# Reading a nanobody interface, replacement by replacement

Our target was spermidine N(1)-acetyltransferase from Alphaproteobacteria: MTFTIRHAEPADAPALHAILTSPHVVLGTMRLRHMRLKNTEDRLAPDPNLVQLVAASDGEVSGFAELVLNTNVPRASHSAELNMVVTSERSQGKGVARALIGVLIRLCDGYYRIRRISLIVWVDNTRAIELYRALGFKEEGVMRDFVRTEEGYCDALQMARLSNH

Our starting binder was a nanobody of 119 residues: QLQLVESGGGLVQPGGSLRLSCEASGFTFSILLNGWYRQAPGKQRELVAFIFSEALIKYADSVKGRFTISRDNAKNTVYLQMNSLRPEDTAIYYCAALAFHEGTNEDYWGKGTPVTVSS

Structure prediction before any mutation:
Amino acid sequence: MTFTIRHAEPADAPALHAILTSPHVVLGTMRLRHMRLKNTEDRLAPDPNLVQLVAASDGEVSGFAELVLNTNVPRASHSAELNMVVTSERSQGKGVARALIGVLIRLCDGYYRIRRISLIVWVDNTRAIELYRALGFKEEGVMRDFVRTEEGYCDALQMARLSNH
Amino acid sequence: QLQLVESGGGLVQPGGSLRLSCEASGFTFSILLNGWYRQAPGKQRELVAFIFSEALIKYADSVKGRFTISRDNAKNTVYLQMNSLRPEDTAIYYCAALAFHEGTNEDYWGKGTPVTVSS
Repeated sequence: MTFTIRHAEPADAPALHAILTSPHVVLGTMRLRHMRLKNTEDRLAPDPNLVQLVAASDGEVSGFAELVLNTNVPRASHSAELNMVVTSERSQGKGVARALIGVLIRLCDGYYRIRRISLIVWVDNTRAIELYRALGFKEEGVMRDFVRTEEGYCDALQMARLSNH
Repeated sequence: QLQLVESGGGLVQPGGSLRLSCEASGFTFSILLNGWYRQAPGKQRELVAFIFSEALIKYADSVKGRFTISRDNAKNTVYLQMNSLRPEDTAIYYCAALAFHEGTNEDYWGKGTPVTVSS
């Protein structure tokens, strides 16, 4: 399946909202199933510290990624957080997440001059952890009982990638 | 047939202005980022400015306040307005674009337009 990657736009809010509120995304992130469309619209408002990408196939949004810059924090301006990577259920396993993160890494390395990209991932999300390792992220620590689940709590893994500028 | 073509370079006196243009042609897919780089004789190519979105523009410290990058999507053209030019701005200026196409990140470069700042 062929897909494109482009800037996220305010008009993407309904499609992104459908992805964000789907069961597989709610279970794998800190997002709540009752999130309102207005919250998604607010997320897509232009912000000089947000780099937001959409993956689309045949005009249909299939994935989204968001990188948070620290341009206004001098001692942290070399770092960024990979805040969200989500794909539609239909597009899982088709390389969409890898491509989105790959573009963000290219932007960081070649243009923003970001030395450090960090992220948080649930410890049981083995597939995501393997993907991040393949892209050069390394473990930095486990945050115990980081998220509440129906069965109790789940640990989160902090990972980061350092660039060789 | 994908091309980035720079124009607008030339000889200018110190304190003068030039406007560089970069026209993109043959692109049937989105360009994620447009940028201007320059290379002076004997130096490495350096980033001058880039535009990712209207909210995300960055300039090299050496050109802040003097240069302005802008983009006209209707014309598929990126501009670099260069004011208060100095001899140290003398370089070949290259237009660049970053896109994701056919499963890979792709960088595109123009052939460059020379800018000479001297009296």

Every structure and binding effect described here was predicted by computation, not measured. Residues are numbered sequentially along each chain, without an antibody numbering scheme.

Let us begin with the site. The target presented a helical surface carrying Val103, Arg106, Leu107, Tyr111 and Tyr112, alongside strands bearing Ile5, His7, Val51 and Leu53 and a loop containing Pro46 and Pro48. The binder's CDR1 lay across strand and helix, CDR2 reached from the prolines to the tyrosines, and CDR3 covered the region around Arg106. Each mutant was compared with the best design so far, which we will call the parent sequence.

## F50Y

Now, when it came to F50Y, predicted binding stayed about where it was. Phe50 in CDR2 rested against the target's Tyr111 and Tyr112, and tyrosine did the same, while the binder's Leu56 lost touch with target Val51. The extra hydroxyl seemed tolerated but brought no evident benefit, so Phe50 remained.

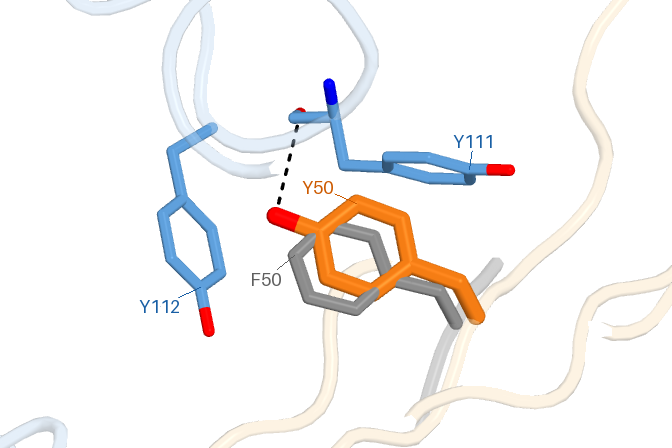
F50Y beside target Tyr111 and Tyr112, with the old side chain in gray, the new one in orange and target residues in blue. Here and below, any dashes link polar atoms that lie close in one sampled model; the text counts only contacts that most of the models share.

## E54R

The mutant E54R registered a drop in predicted affinity and was set aside. Glu54 in CDR2 had no stable partner on the target, and the arginine version could not be placed reliably. Reversing the charge may have mattered, but the contacts offered no explanation.

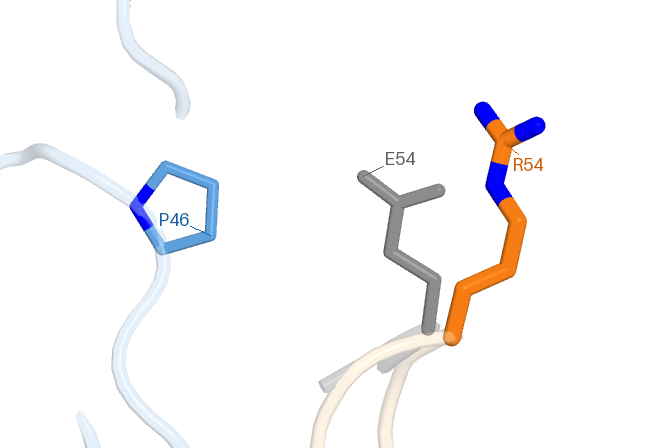
E54R shown with target Pro46.

## K58A

In terms of modelled binding, K58A was neither a gain nor a loss. Lys58 in CDR2 had hydrogen-bonded to the backbone of target Tyr112, whereas alanine made no lasting contact. That bond was apparently worth little, as often happens when a flexible side chain competes with water. The parent sequence kept its lysine.

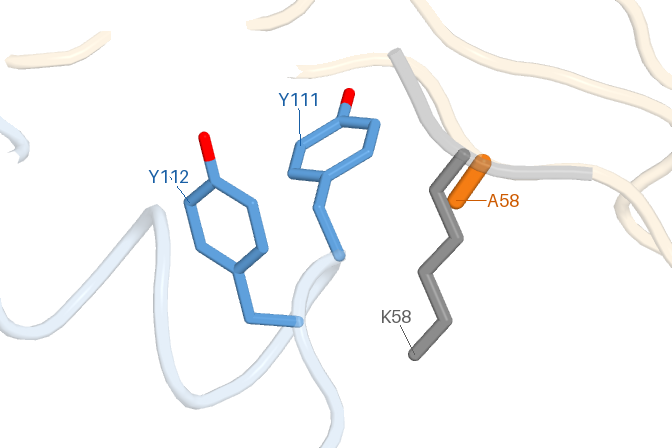
K58A shown with target Tyr111 and Tyr112.

## D107Y

Predicted affinity after D107Y was sharply reduced. Asp107 in CDR3 had formed a salt bridge with the target's Arg106 and a hydrogen bond with its Tyr111. The mutant gave no trustworthy pose, so we can only infer that losing the charge, adding a bulky ring, or both did the damage. Aspartate stayed.

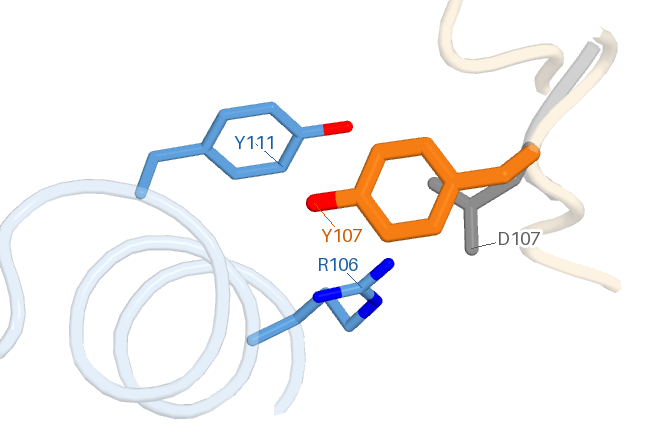
D107Y laid onto the pose of the parent sequence, with target Arg106 and Tyr111.

## L32H

When it came to L32H, computed binding got much worse. Leu32 in CDR1 had nestled against target Ile5, Arg6 and Val103, with a backbone hydrogen bond to His7. The mutant's placement was uncertain, but a rigid, polar ring plausibly suited this largely greasy patch poorly. The replacement was dropped.

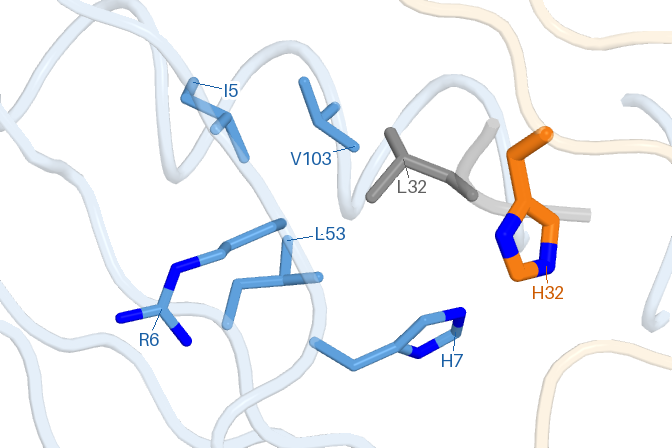
L32H overlaid on the pose of the parent sequence, with target Ile5, Arg6, His7, Leu53 and Val103.

## L32I/L33V

The mutant L32I/L33V registered a rise in predicted affinity and became the parent sequence. In CDR1, Ile32 kept target Ile5 and Val103, gave up Arg6 and the backbone bond to His7, and reached Leu107. The smaller Val33 touched target Leu107 and Tyr111, just as leucine had.

Notice how far the changes spread. The binder's Tyr37 and Asn105 gained hydrogen bonds to the target's Gly110 backbone and Arg106, respectively, and framework Leu47 met target Tyr111. Meanwhile, binder Phe52 lost its bond to His7, and Asp107 its bond to Tyr111. The beta-branched pair may have seated the binder better against the helical surface, but neither replacement can take the credit alone.

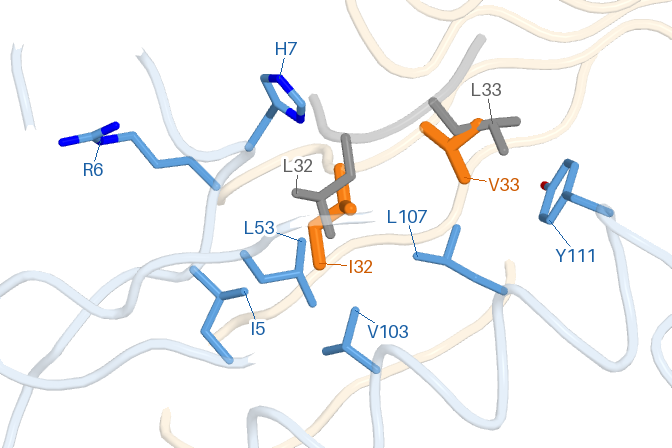
L32I/L33V among target residues including Ile5, His7, Val103, Leu107 and Tyr111.

## L98E/N105F

In terms of predicted binding, L98E/N105F was about level with the parent sequence and was not kept. In CDR3, Leu98 had leaned on target Arg106 and Leu107. Glutamate left Leu107 but formed a salt bridge with Arg106 and a hydrogen bond with Tyr111. Phe105 preserved asparagine's packing against target Val103 and Arg106, without the hydrogen bonds.

Elsewhere, binder Phe52 reached target Tyr111 and Tyr112, while the binder's Val33, Tyr37 and Leu47 gave up contacts. The gains and losses may simply have cancelled.

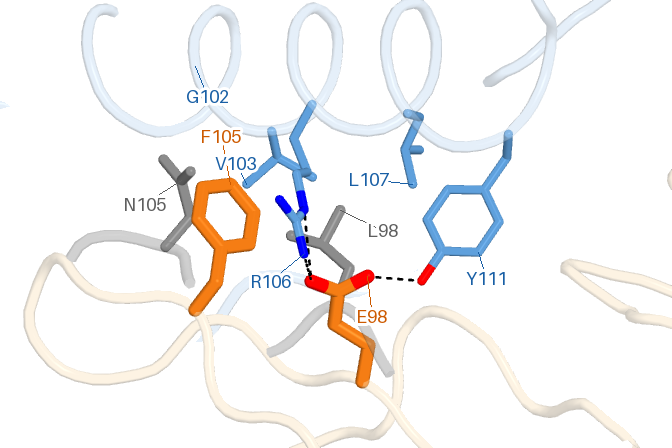
L98E/N105F with target Gly102, Val103, Arg106, Leu107 and Tyr111.

## D107M

Computed affinity after D107M fell steeply, and the parent sequence stood. By now the binder's Asp107 held only its salt bridge to target Arg106, which methionine cannot form, and no dependable pose emerged. Since a flexible neutral chain fared as poorly as an aromatic one, the missing carboxylate was the likeliest common cause.

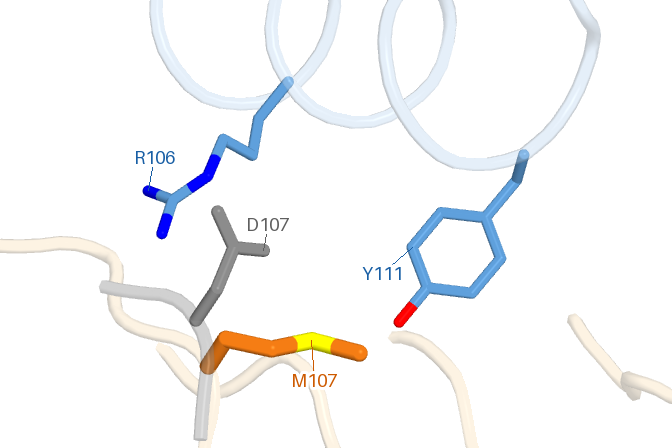
D107M shown with target Arg106 and Tyr111.

## L56N

Now, with L56N, predicted binding got much better. Leu56 in CDR2 had merely rested on target Pro48. Asparagine instead hydrogen-bonded to the backbone of target Leu50, and both bonded to and packed against Tyr112. The binder's Lys58 also settled against that tyrosine, although its Asn105 lost a hydrogen bond to Arg106.

An amide can both donate and accept hydrogen bonds, so it probably satisfied polar groups that leucine could not. This mutant became the parent sequence.

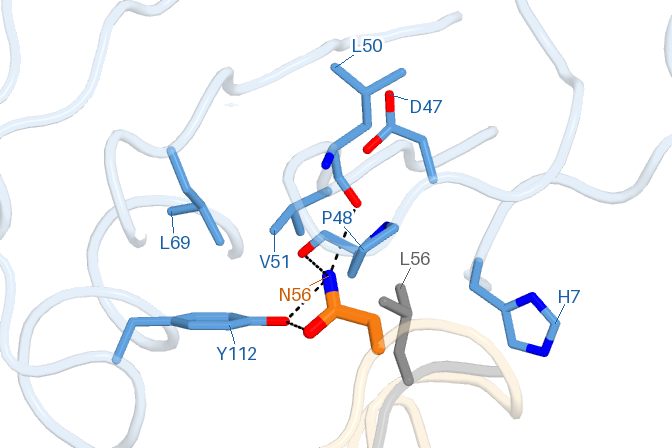
L56N among target residues including Pro48, Leu50, Val51 and Tyr112.

## I32F

The mutant I32F showed a large fall in expected affinity. Like isoleucine, phenylalanine touched target Ile5 and Val103, but it traded Leu107 for Arg6, Leu53 and a backbone bond to His7. The binder's Ser30 bonded to the backbone of target Ile5, and its Phe100 exchanged target Val103 for Thr4.

So a wider set of contacts did not help. The ring may have been too bulky, favoring the strands at the expense of the helix. Ile32 was retained.

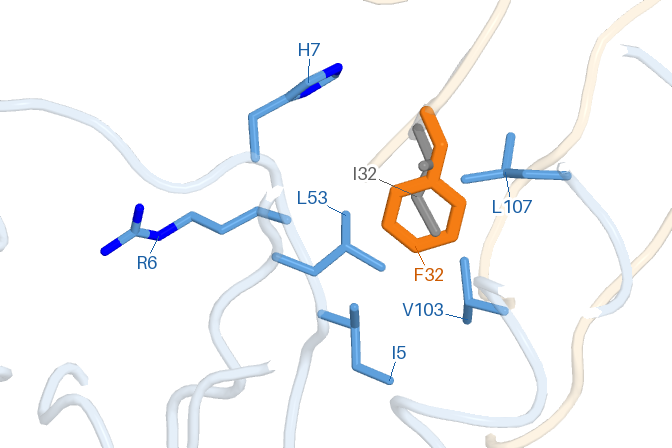
I32F with target Ile5, Arg6, His7, Leu53, Val103 and Leu107.

## N56F/A97M

In terms of modelled binding, N56F/A97M was a long step backward and was discarded. Phe56 lay against target His7, Pro46, Asp47 and Pro48, abandoning asparagine's bonds to Leu50 and Tyr112. The binder's Ile32, Ala55 and Phe100 also lost some packing. Position 97 in CDR3 only grazed target Tyr111, as either alanine or methionine. Losing the amide was the more visible explanation, though Met97 may have contributed.

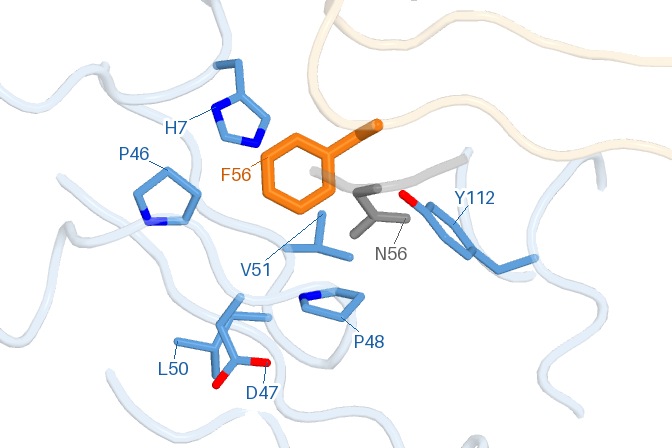
N56F among target residues including His7, Pro46, Pro48, Leu50 and Tyr112.

## V33A/K58N

Predicted affinity after V33A/K58N was essentially unchanged, as was the choice of parent sequence. Ala33 only brushed target Leu107 and Tyr111, where valine had packed. Asn58 lost lysine's bond to the backbone of target Pro48 and scarcely reached Tyr112. The binder's Phe100 and Asn105 shed some packing too, but new contacts from its Ser30 to target Ile5, and its Leu98 to Tyr111, may have compensated.

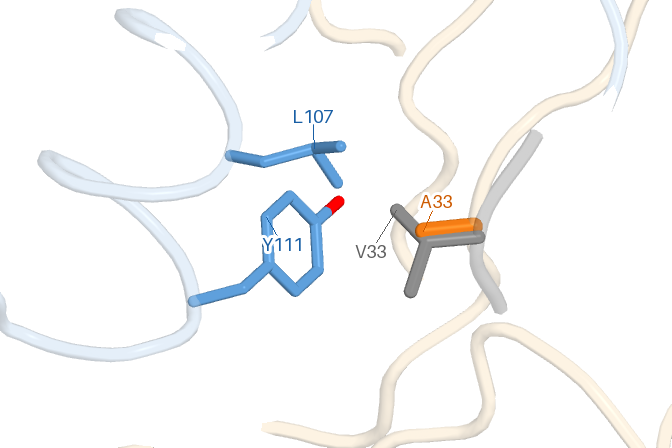
V33A shown with target Leu107 and Tyr111.

## G35M/N105D

When it came to G35M/N105D, computed binding got worse. Met35 in CDR1 pressed against target Tyr111, which glycine had hardly reached. Asp105 formed a salt bridge with target Arg106 but lost asparagine's contacts with Gly102 and Val103.

Although the binder's Phe100 and Asp107 gained contacts, its Val33 came away from target Leu107 and Tyr111, and its Tyr37 from Gly110. Methionine may have crowded these neighbors, but the two effects could not be separated. Neither replacement was kept.

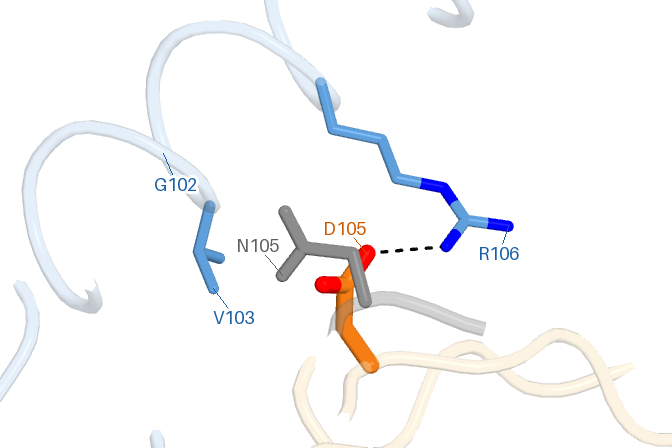
N105D shown with target Gly102, Val103 and Arg106.

## F50Y/N105S

The mutant F50Y/N105S came back with lower predicted affinity and went no further. Tyr50 kept the aromatic packing and added a bond to the backbone of target Tyr111. The shorter Ser105 made only a backbone bond to target Arg106, losing asparagine's packing and its bond to Gly102. Among other shifts, the binder's Asn56 lost its bond to target Leu50, and its Leu47 and Lys58 left the target's tyrosines.

Recall that F50Y alone had been neutral. That cast suspicion on serine, but the earlier test preceded Asn56, which the tyrosine might now have disturbed.

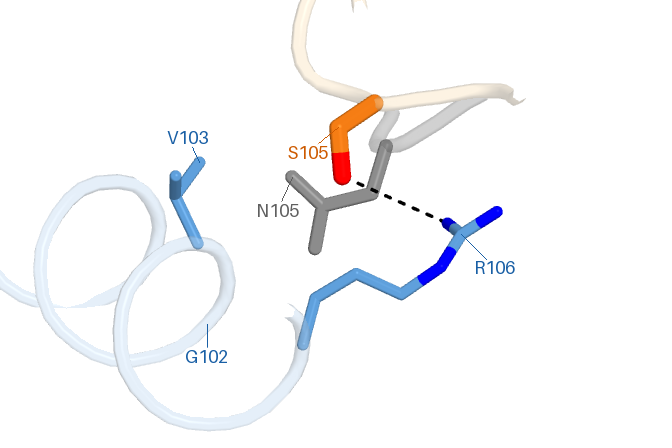
N105S shown with target Gly102, Val103 and Arg106.

## F29S

In terms of predicted binding, F29S was an improvement, and it was carried forward. Neither phenylalanine nor serine at this CDR1 position made persistent contact with the target. The binder's Asn105 regained a hydrogen bond to target Arg106 and lost its packing on Val103. An effect on loop shape was possible, but the contacts did not explain the gain.

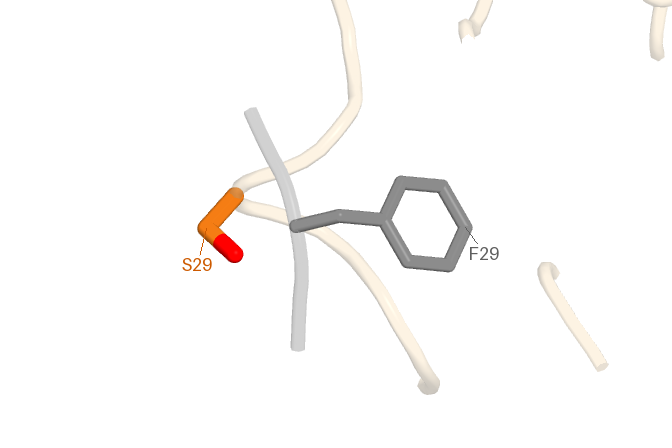
F29S, with no target residue near enough to be drawn.

## F29S/L32I/L33V/L56N

The best design overall combined these four replacements and was predicted to bind far better than the starting nanobody.

Its sequence was: QLQLVESGGGLVQPGGSLRLSCEASGFTSSIIVNGWYRQAPGKQRELVAFIFSEANIKYADSVKGRFTISRDNAKNTVYLQMNSLRPEDTAIYYCAALAFHEGTNEDYWGKGTPVTVSS

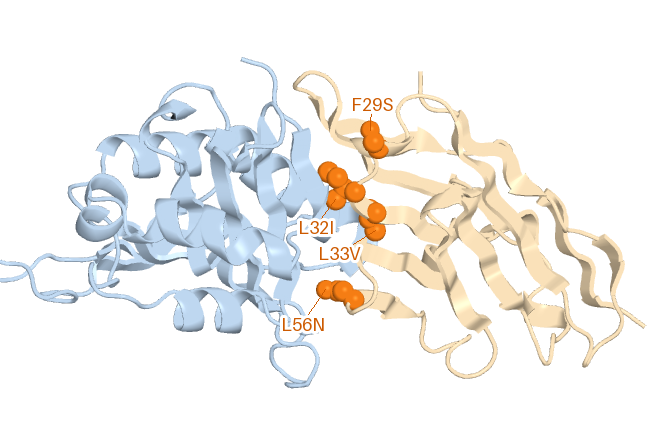
The whole final complex, with the target in pale blue, the binder in pale orange and the side chains changed by F29S/L32I/L33V/L56N as orange spheres.

So what did this target want? The predictions favored a hydrophobic center with specific polar partners around it. At the center, the binder's Ile32, Phe52, Leu98 and Phe100 together covered target Ile5, Leu53, Val103 and Leu107, while binder Phe50 met Tyr111 and Tyr112. Phe52 and Phe100 were never varied, so their importance rested on contacts alone. Binder position 32 did best with a medium-sized aliphatic side chain.

Around that center, the predictions favored a carboxylate at binder position 107, facing target Arg106, and a small amide at binder position 56, linking Tyr112 to the target backbone at Pro48 and Leu50. They also preferred serine to phenylalanine at binder position 29 and, less conclusively, supported keeping Asn105. Binder positions 33 and 58 were more forgiving.

The choices to avoid in the binder, on these predictions, were rings at position 32, neutral side chains at 107, arginine at 54 and hydrophobic side chains at 56.